Fitting a helical minibinder to an FHA domain

A surface that mixes hydrocarbon with charge poses a double problem: a binder must cover the nonpolar groups while replacing the water it strips from polar ones. The target here, an FHA domain-containing protein from Actinomycetota, offered such a surface across its strands, loops and a helix. All structures and binding effects described here were computed, not measured.

Target sequence: MEQEDGQRDLTRTINMGSLRPVSDQLSLLLDKTSQEERDVINALGEGSAMLISLSGPGKGARFLINSDRTVIGRAVESDIFLDDVTVSRKHAEVIRSGKSYSFKDSGSLNGTYLDGKISEQGQLHDGSELHIGKYRLHFFIGGRVRG

Starting binder, 90 residues: SFKEFLAEFKNAIKKAFKKFVGKKERKEWMKQYQDAKIGFEKFRVKMNAEAKAKGKGALSEAEIYEKFQKTELFKKAQKLLEKLLKENQQ

This is the structural model for those sequences.
């Protein structure tokens, strides 16, 4: 279950990550990370989280979430700036409430996808994927002990 | 404070976006801004963990920032900020 390196991913013919247990999905995701990425993710303290791009045109981008409201968009004023014309100027927000995180689409033109499903809002868990424009951003909560 | 440093850095990037339309360096500016934010958080967690292991309480934000300013990560961010401030002037 936790050893997925080099294994063919026959389950990816199903486009909905909600069909997999969260722990399996997270383990597969972490196998795609570099040691540097894992070190950064694992170094985060309680009350912080991170969005990180592990693939595609934005690969390597990483964004700290350390406030109750984090704005994502193409505007330079955004807390998370995504340089992509298909991203709305104010596209979405990540909301921290206590130890829980959620996102809310801010009326974006092209929508926000949570784990492959277009959604106006939703809860964010370790390993959740937000797809915004060309960016596939994976969410990691700080203060967690992993592996 | 580090918060004030980040605000100045972000403001300098914002001005540079307006002045230097289409510059390829924009992604690098935002990446270094994010790296500085992440680096400080990582440094803060490390410093407080070391203090706790020695039986001491958490360090103040000011104390952590003073130590962080000696790191190569901060010096790199500060160098870019200074460059942007100069370029934003005429």
């Amino acid at each position: 279950m936790e050893q997925e390196d080099g294994q063919r991913d026959l389950t990816r013919t199903i486009n909905m990550g909600s069909l997999r247990p969260v722990s399996d999905q997270l383990s597969l995701l972490l196998d795609k990370t570099s040691q540097e990425e894992r070190d950064v993710i694992n170094a985060l303290g309680e009350g912080s989280a991170m969005l990180i791009s592990l693939s595609g045109p934005g690969k390597g981008a990483r964004f700290l979430i350390n406030s109750d409201r984090t704005v994502i968009g193409r505007a330079v004023e955004s807390d998370i700036f995504l340089d992509d014309v298909t991203v709305s100027r104010k596209h979405a927000e990540v909301i921290r409430s206590g130890k829980s995180y959620s996102f809310k689409d801010s009326g974006s033109l092209n929508g926000t996808y949570l784990d492959g499903k277009i959604s106006e809002q939703g809860q964010l868990h370790d390993g959740s994927e937000l797809h915004i424009g060309k960016y596939r951003l994976h969410f990691f909560i700080g203060g967690r002990v992993r592996g | 404070s580090f918060k004030e440093f980040l605000a100045e850095f972000k403001n300098a990037i914002k001005k540079a976006f307006k002045k230097f339309v289409g510059k390829k360096e924009r992604k690098e500016w935002m990446k270094q801004y994010q790296d500085a934010k992440i680096g400080f958080e990582k440094f803060r967690v490390k410093m407080n963990a070391e203090a706790k292991a020695k039986g001491k309480g958490a360090l103040s934000e000011a104390e952590i920032y003073e130590k962080f300013q000696k790191t190569e990560l901060f010096k790199k961010a500060q160098k870019l900020l200074e460059k942007l401030l100069k370029e934003n002037q005429q």

The first variant, K14V, was predicted to bind more tightly and became the current lead. Both lysine and valine, in the binder's first helix, rested against target Val76 and Glu77, and binder Lys18 now formed a salt bridge with Glu77. A compact nonpolar group may have suited Val76 while leaving the acid to another partner.

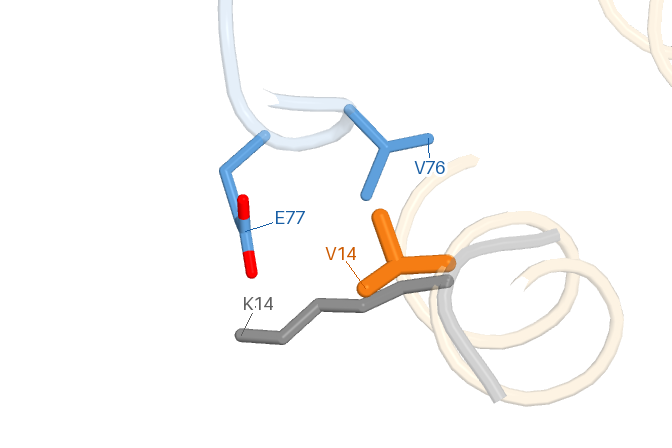
K14V beside target Val76 and Glu77, with the old side chain gray, the new one orange and target residues blue. In every panel, a dashed line is a polar contact in that particular model; the discussion ignores those that don't recur across predictions.

With V45L, in the second helix, the modelled interaction got weaker. Valine had only grazed target Ala43, Leu44 and Gly45. Leucine settled against the last two, but binder Glu41 lost contact with target Leu64, so the extra bulk may have disturbed neighboring packing.

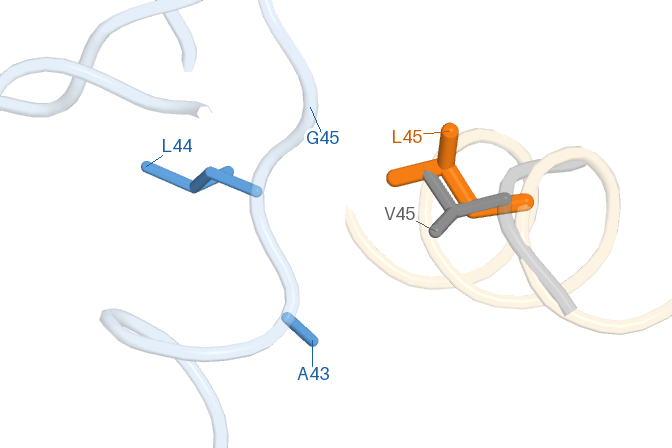
V45L with target Ala43, Leu44 and Gly45.

I38V was expected to hurt greatly. Binder Ile38 had lain against Met50 and Arg62 on the target's strands, and with valine no reliable binding arrangement emerged. One methylene fewer probably left this patch poorly filled.

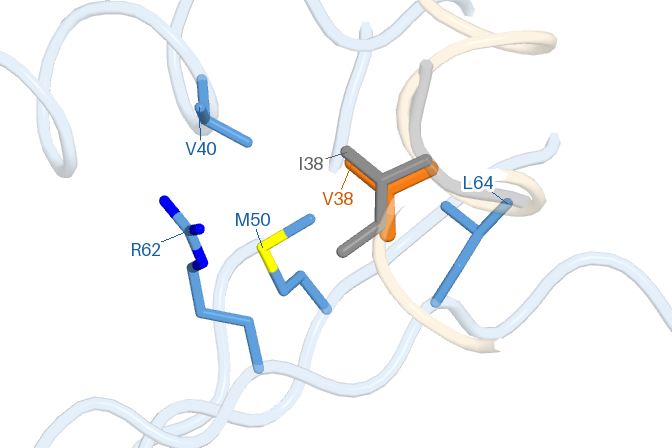
I38V overlaid on the earlier pose, with target Val40, Met50, Arg62 and Leu64.

R44H was predicted to bind far more weakly, and could not be placed with confidence. Binder Arg44 had only brushed target Glu46. Lost charge attraction is conceivable, but so faint a contact does not explain the size of the effect.

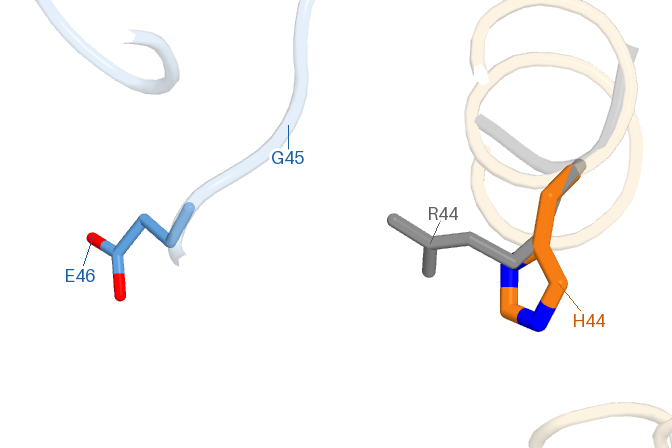
R44H overlaid on the earlier pose, near target Gly45 and Glu46.

Q34V weakened the modelled interaction. Binder Gln34 had leaned on target Phe63 and hydrogen-bonded to the Leu64 backbone. Valine, short and unable to make that bond, merely skimmed target Arg62. The salt bridge from binder Asp35 to Arg62 also vanished, and new packing on target Val40 and Ala43 apparently did not compensate.

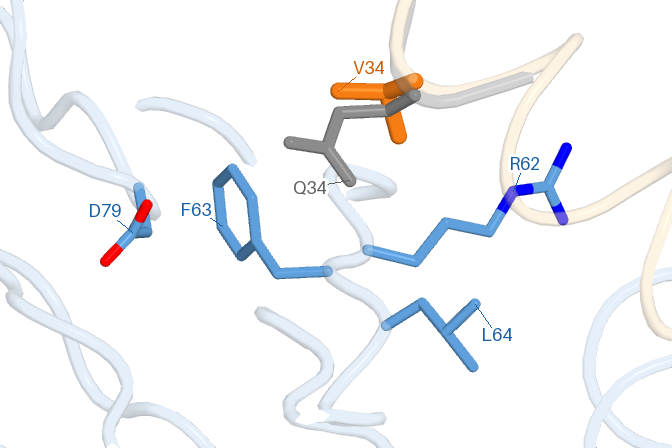
Q34V with target Arg62, Phe63, Leu64 and Asp79.

F17N was expected to hurt. The binder's phenyl ring had covered target Val76 and Phe81, whereas asparagine reached only Val76, though binder Arg26 moved against Phe81. A polar amide was probably a poor partner for this nonpolar spot.

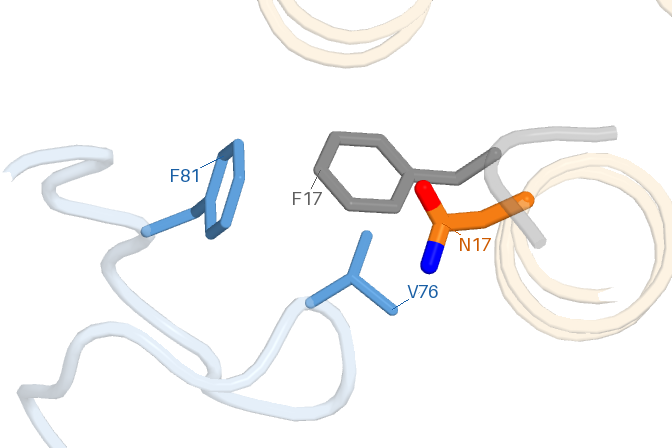
F17N with target Val76 and Phe81.

For D35N, the modelled interaction became much weaker. Binder Asp35 had formed a salt bridge with target Arg62, and the variant had no convincing pose. Asparagine keeps nearly the same shape without the charge, which suggests that the ion pair mattered.

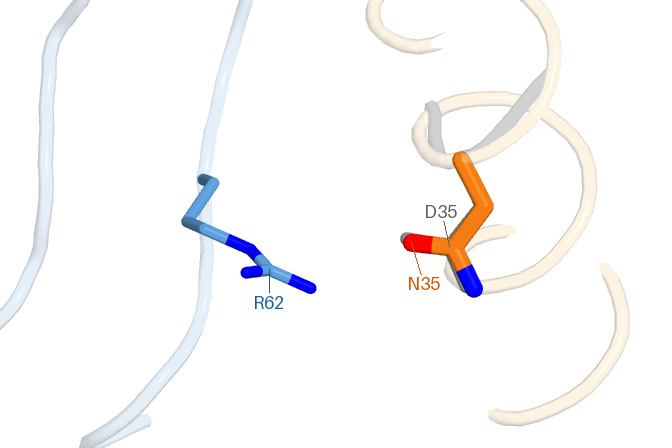
D35N overlaid on the earlier pose, with target Arg62.

E41M left predicted binding essentially unchanged. Binder Glu41 had hydrogen-bonded to target Ser48 and the Gly45 backbone while touching Leu64. Methionine kept Leu64 and added Ala43 and Leu44, seemingly trading polar bonds for packing of similar worth. The current lead kept glutamate.

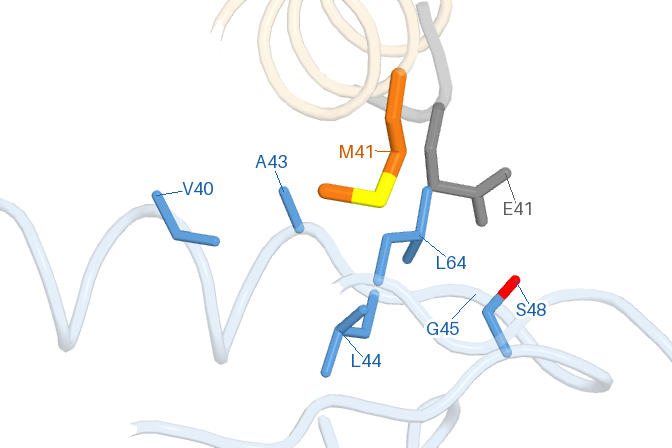
E41M with target Val40, Ala43, Leu44, Gly45, Ser48 and Leu64.

Together, K10R, Q34L and I38A were predicted to bind much more weakly, with no dependable pose. Binder Lys10 had hydrogen-bonded to the target's Ser78 backbone. The other substitutions removed the amide at 34 and shortened residue 38, both costly earlier, but their shares could not be separated.

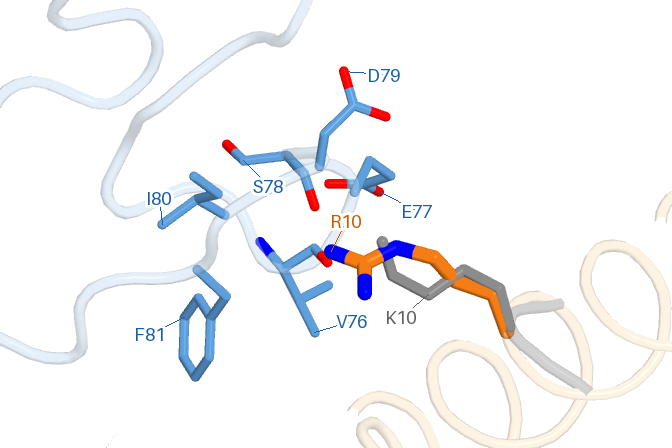
K10R overlaid on the earlier pose, with target Val76, Glu77, Ser78, Asp79, Ile80 and Phe81.

K10R, M30R and L59S were jointly expected to hurt severely. Binder Arg10 exchanged the Ser78 bond for one to the target's Glu77 backbone and a salt bridge with Asp79. Arg30 kept methionine's contact with target Phe81 and bonded to the Val76 backbone, while binder loop position 59 made no lasting contact in either form. These contacts do not explain the loss, though burying charged groups can cost more than their new bonds repay.

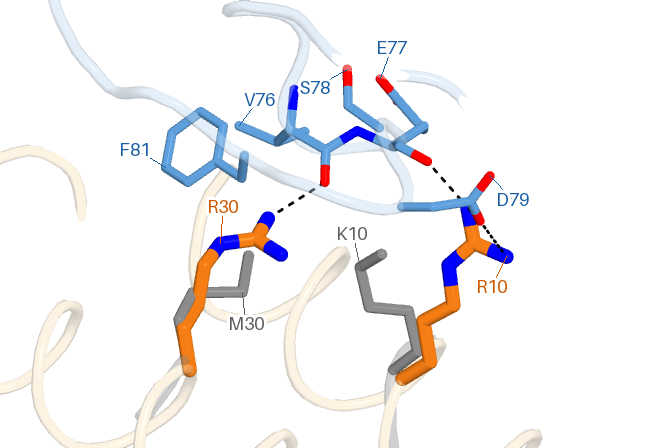
K10R and M30R with target Val76, Glu77, Ser78, Asp79 and Phe81.

The combination of D35E, I38A and V45A made the modelled interaction far weaker, and its placement was uncertain. Glutamate kept the charge that had paired with target Arg62 but lengthened its tether, while the alanines removed bulk that had met target Met50 and brushed Ala43. Shortening residue 38 was a plausible, unisolated cause.

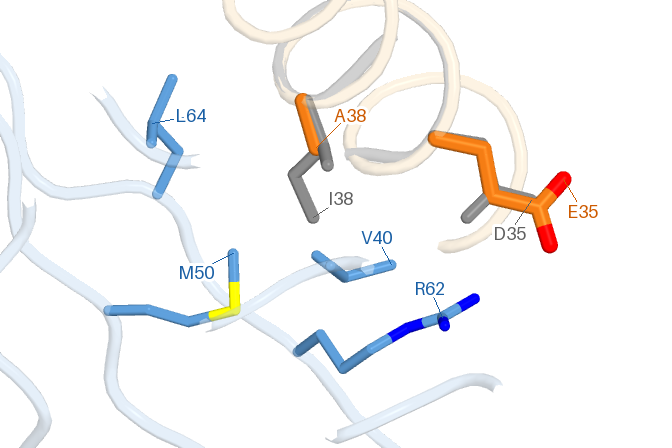
I38A and D35E overlaid on the earlier pose, with target Val40, Met50, Arg62 and Leu64.

K42I was expected to help, and joined K14V in the current lead. Lysine had touched only Ala43 on the target's helix, whereas isoleucine covered Val40 too, probably a better match for two nonpolar side chains. Binder Ile38 also gained contact with target Leu64, and binder Gln34 regained a bond to the Asp79 backbone that had lapsed with K14V.

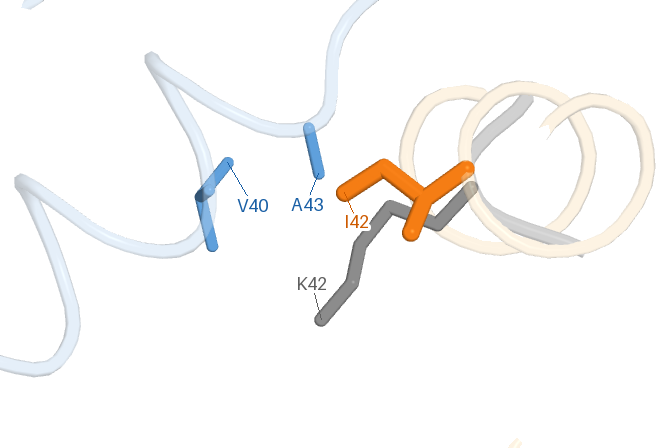
K42I with target Val40 and Ala43.

With F17V, F20G and K31Q, the modelled interaction got stronger, and all three were carried forward. Binder Val17 kept target Val76 but gave up Phe81, and loop position 20 had no stable contact before or after. Binder Lys31 had held a positive charge near target Arg62, whereas glutamine lay against that residue and hydrogen-bonded to its backbone. Binder Lys23 and Arg26 also engaged target Asp83, the latter through a salt bridge. Relief of repulsion may have contributed, but no substitution was tested alone.

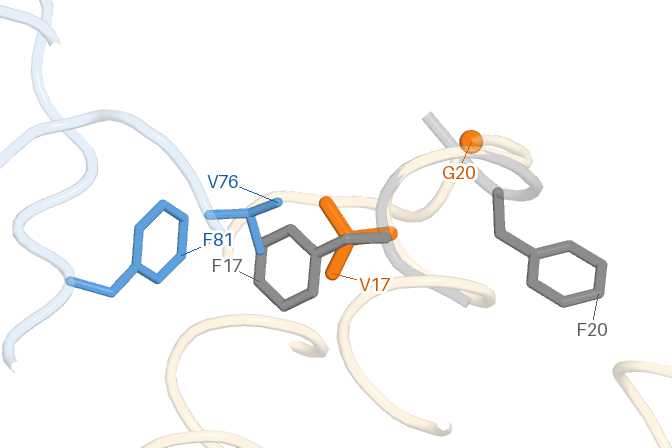
F17V and F20G with target Val76 and Phe81.

A variant carrying Q34F, E41R and I42L was predicted to bind far more weakly, and yielded no trustworthy pose. Phenylalanine could not reproduce glutamine's bonds to the target's Leu64 and Asp79 backbones. Arginine reversed a charge beside target Leu64, and leucine altered the shape facing Val40 and Ala43. Any of these might have contributed.

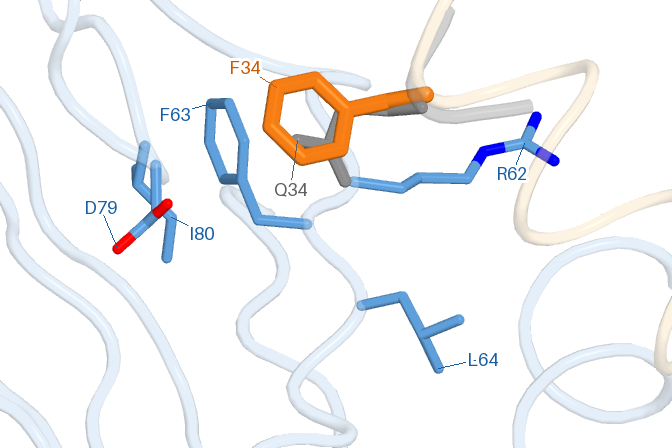
Q34F with target Arg62, Phe63, Leu64, Asp79 and Ile80.

V17F, Q31K and I38T, taken together, were expected to hurt badly. Binder Phe17 recovered target Phe81, but Lys31 lost glutamine's hold on target Arg62. Thr38 touched target Met50 instead of Arg62 and Leu64, and binder Gln34 lost its Leu64 bond. Losses along the strands apparently outweighed the restored aromatic contact.

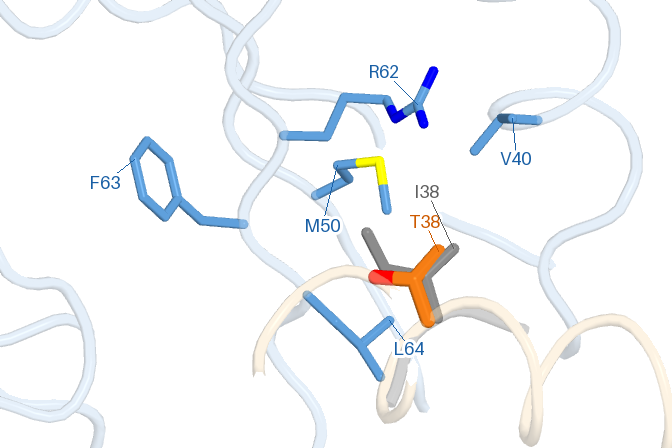
I38T with target Val40, Met50, Arg62, Phe63 and Leu64.

K27A, K37E and V45I left the modelled interaction much weaker. Binder Ala27 gave up a faint contact with target Gly58, Glu37 lay on Leu64 as lysine had, and Ile45 reached Leu44. Binder Gln34 again lost its Leu64 bond. Crowding at 45 or added negative charge near an acidic surface might have been responsible.

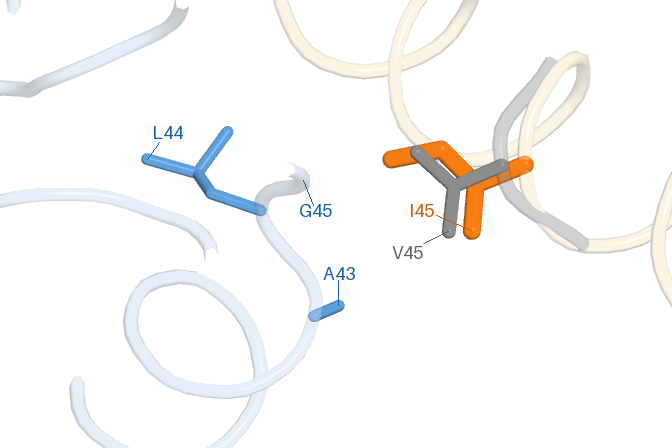
V45I with target Ala43, Leu44 and Gly45.

Q34N was predicted to bind more weakly. Asparagine still touched target Phe63 but lost both backbone bonds, to Leu64 and Asp79, and binder Gln31 let go of target Arg62. The amide evidently needed glutamine's longer reach.

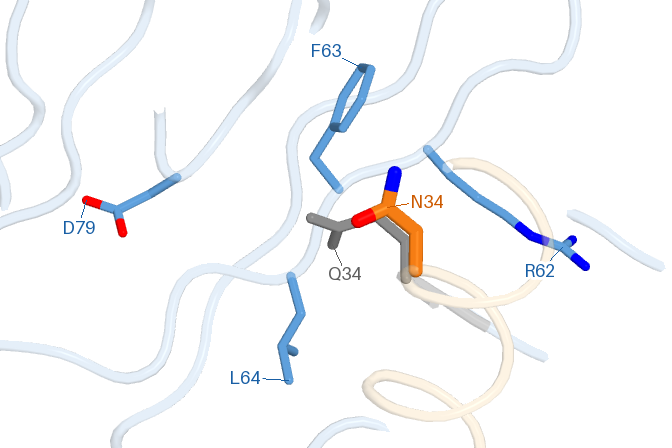
Q34N with target Arg62, Phe63, Leu64 and Asp79.

The best design overall carried K14V, F17V, F20G, K31Q and K42I. It was predicted to bind far more tightly than the starting binder, with a confidently modelled interface.

Final binder: SFKEFLAEFKNAIVKAVKKGVGKKERKEWMQQYQDAKIGFEIFRVKMNAEAKAKGKGALSEAEIYEKFQKTELFKKAQKLLEKLLKENQQ

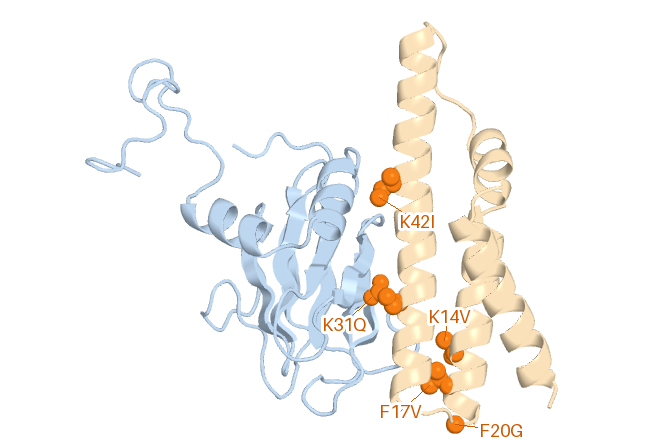
The final complex, with the target pale blue, the binder pale orange and side chains that differ from the start as orange spheres.

The predictions favored a second helix anchored on the target's strands by three binder residues: Gln34 reaching the Leu64 and Asp79 backbones, Asp35 pairing with Arg62, and Ile38 filling the space over Arg62 and Leu64. Around these, they favored branched nonpolar side chains at binder 42, facing target Val40 and Ala43, and at 14 and 17, facing Val76. Neutral Gln31 beside target Arg62 belonged to a favorable combination, and binder Lys18 and Arg26 supplied positive partners for target Glu77 and Asp83. Binder position 41 accepted glutamate or methionine.

The predictions argued against shortening binder residues 34 or 38, neutralizing 35, placing a polar amide at 17, enlarging 45, or exchanging Arg44 for histidine. Extra contacts alone did not ensure a predicted gain, particularly where hydrogen bonds to the target's backbone were lost.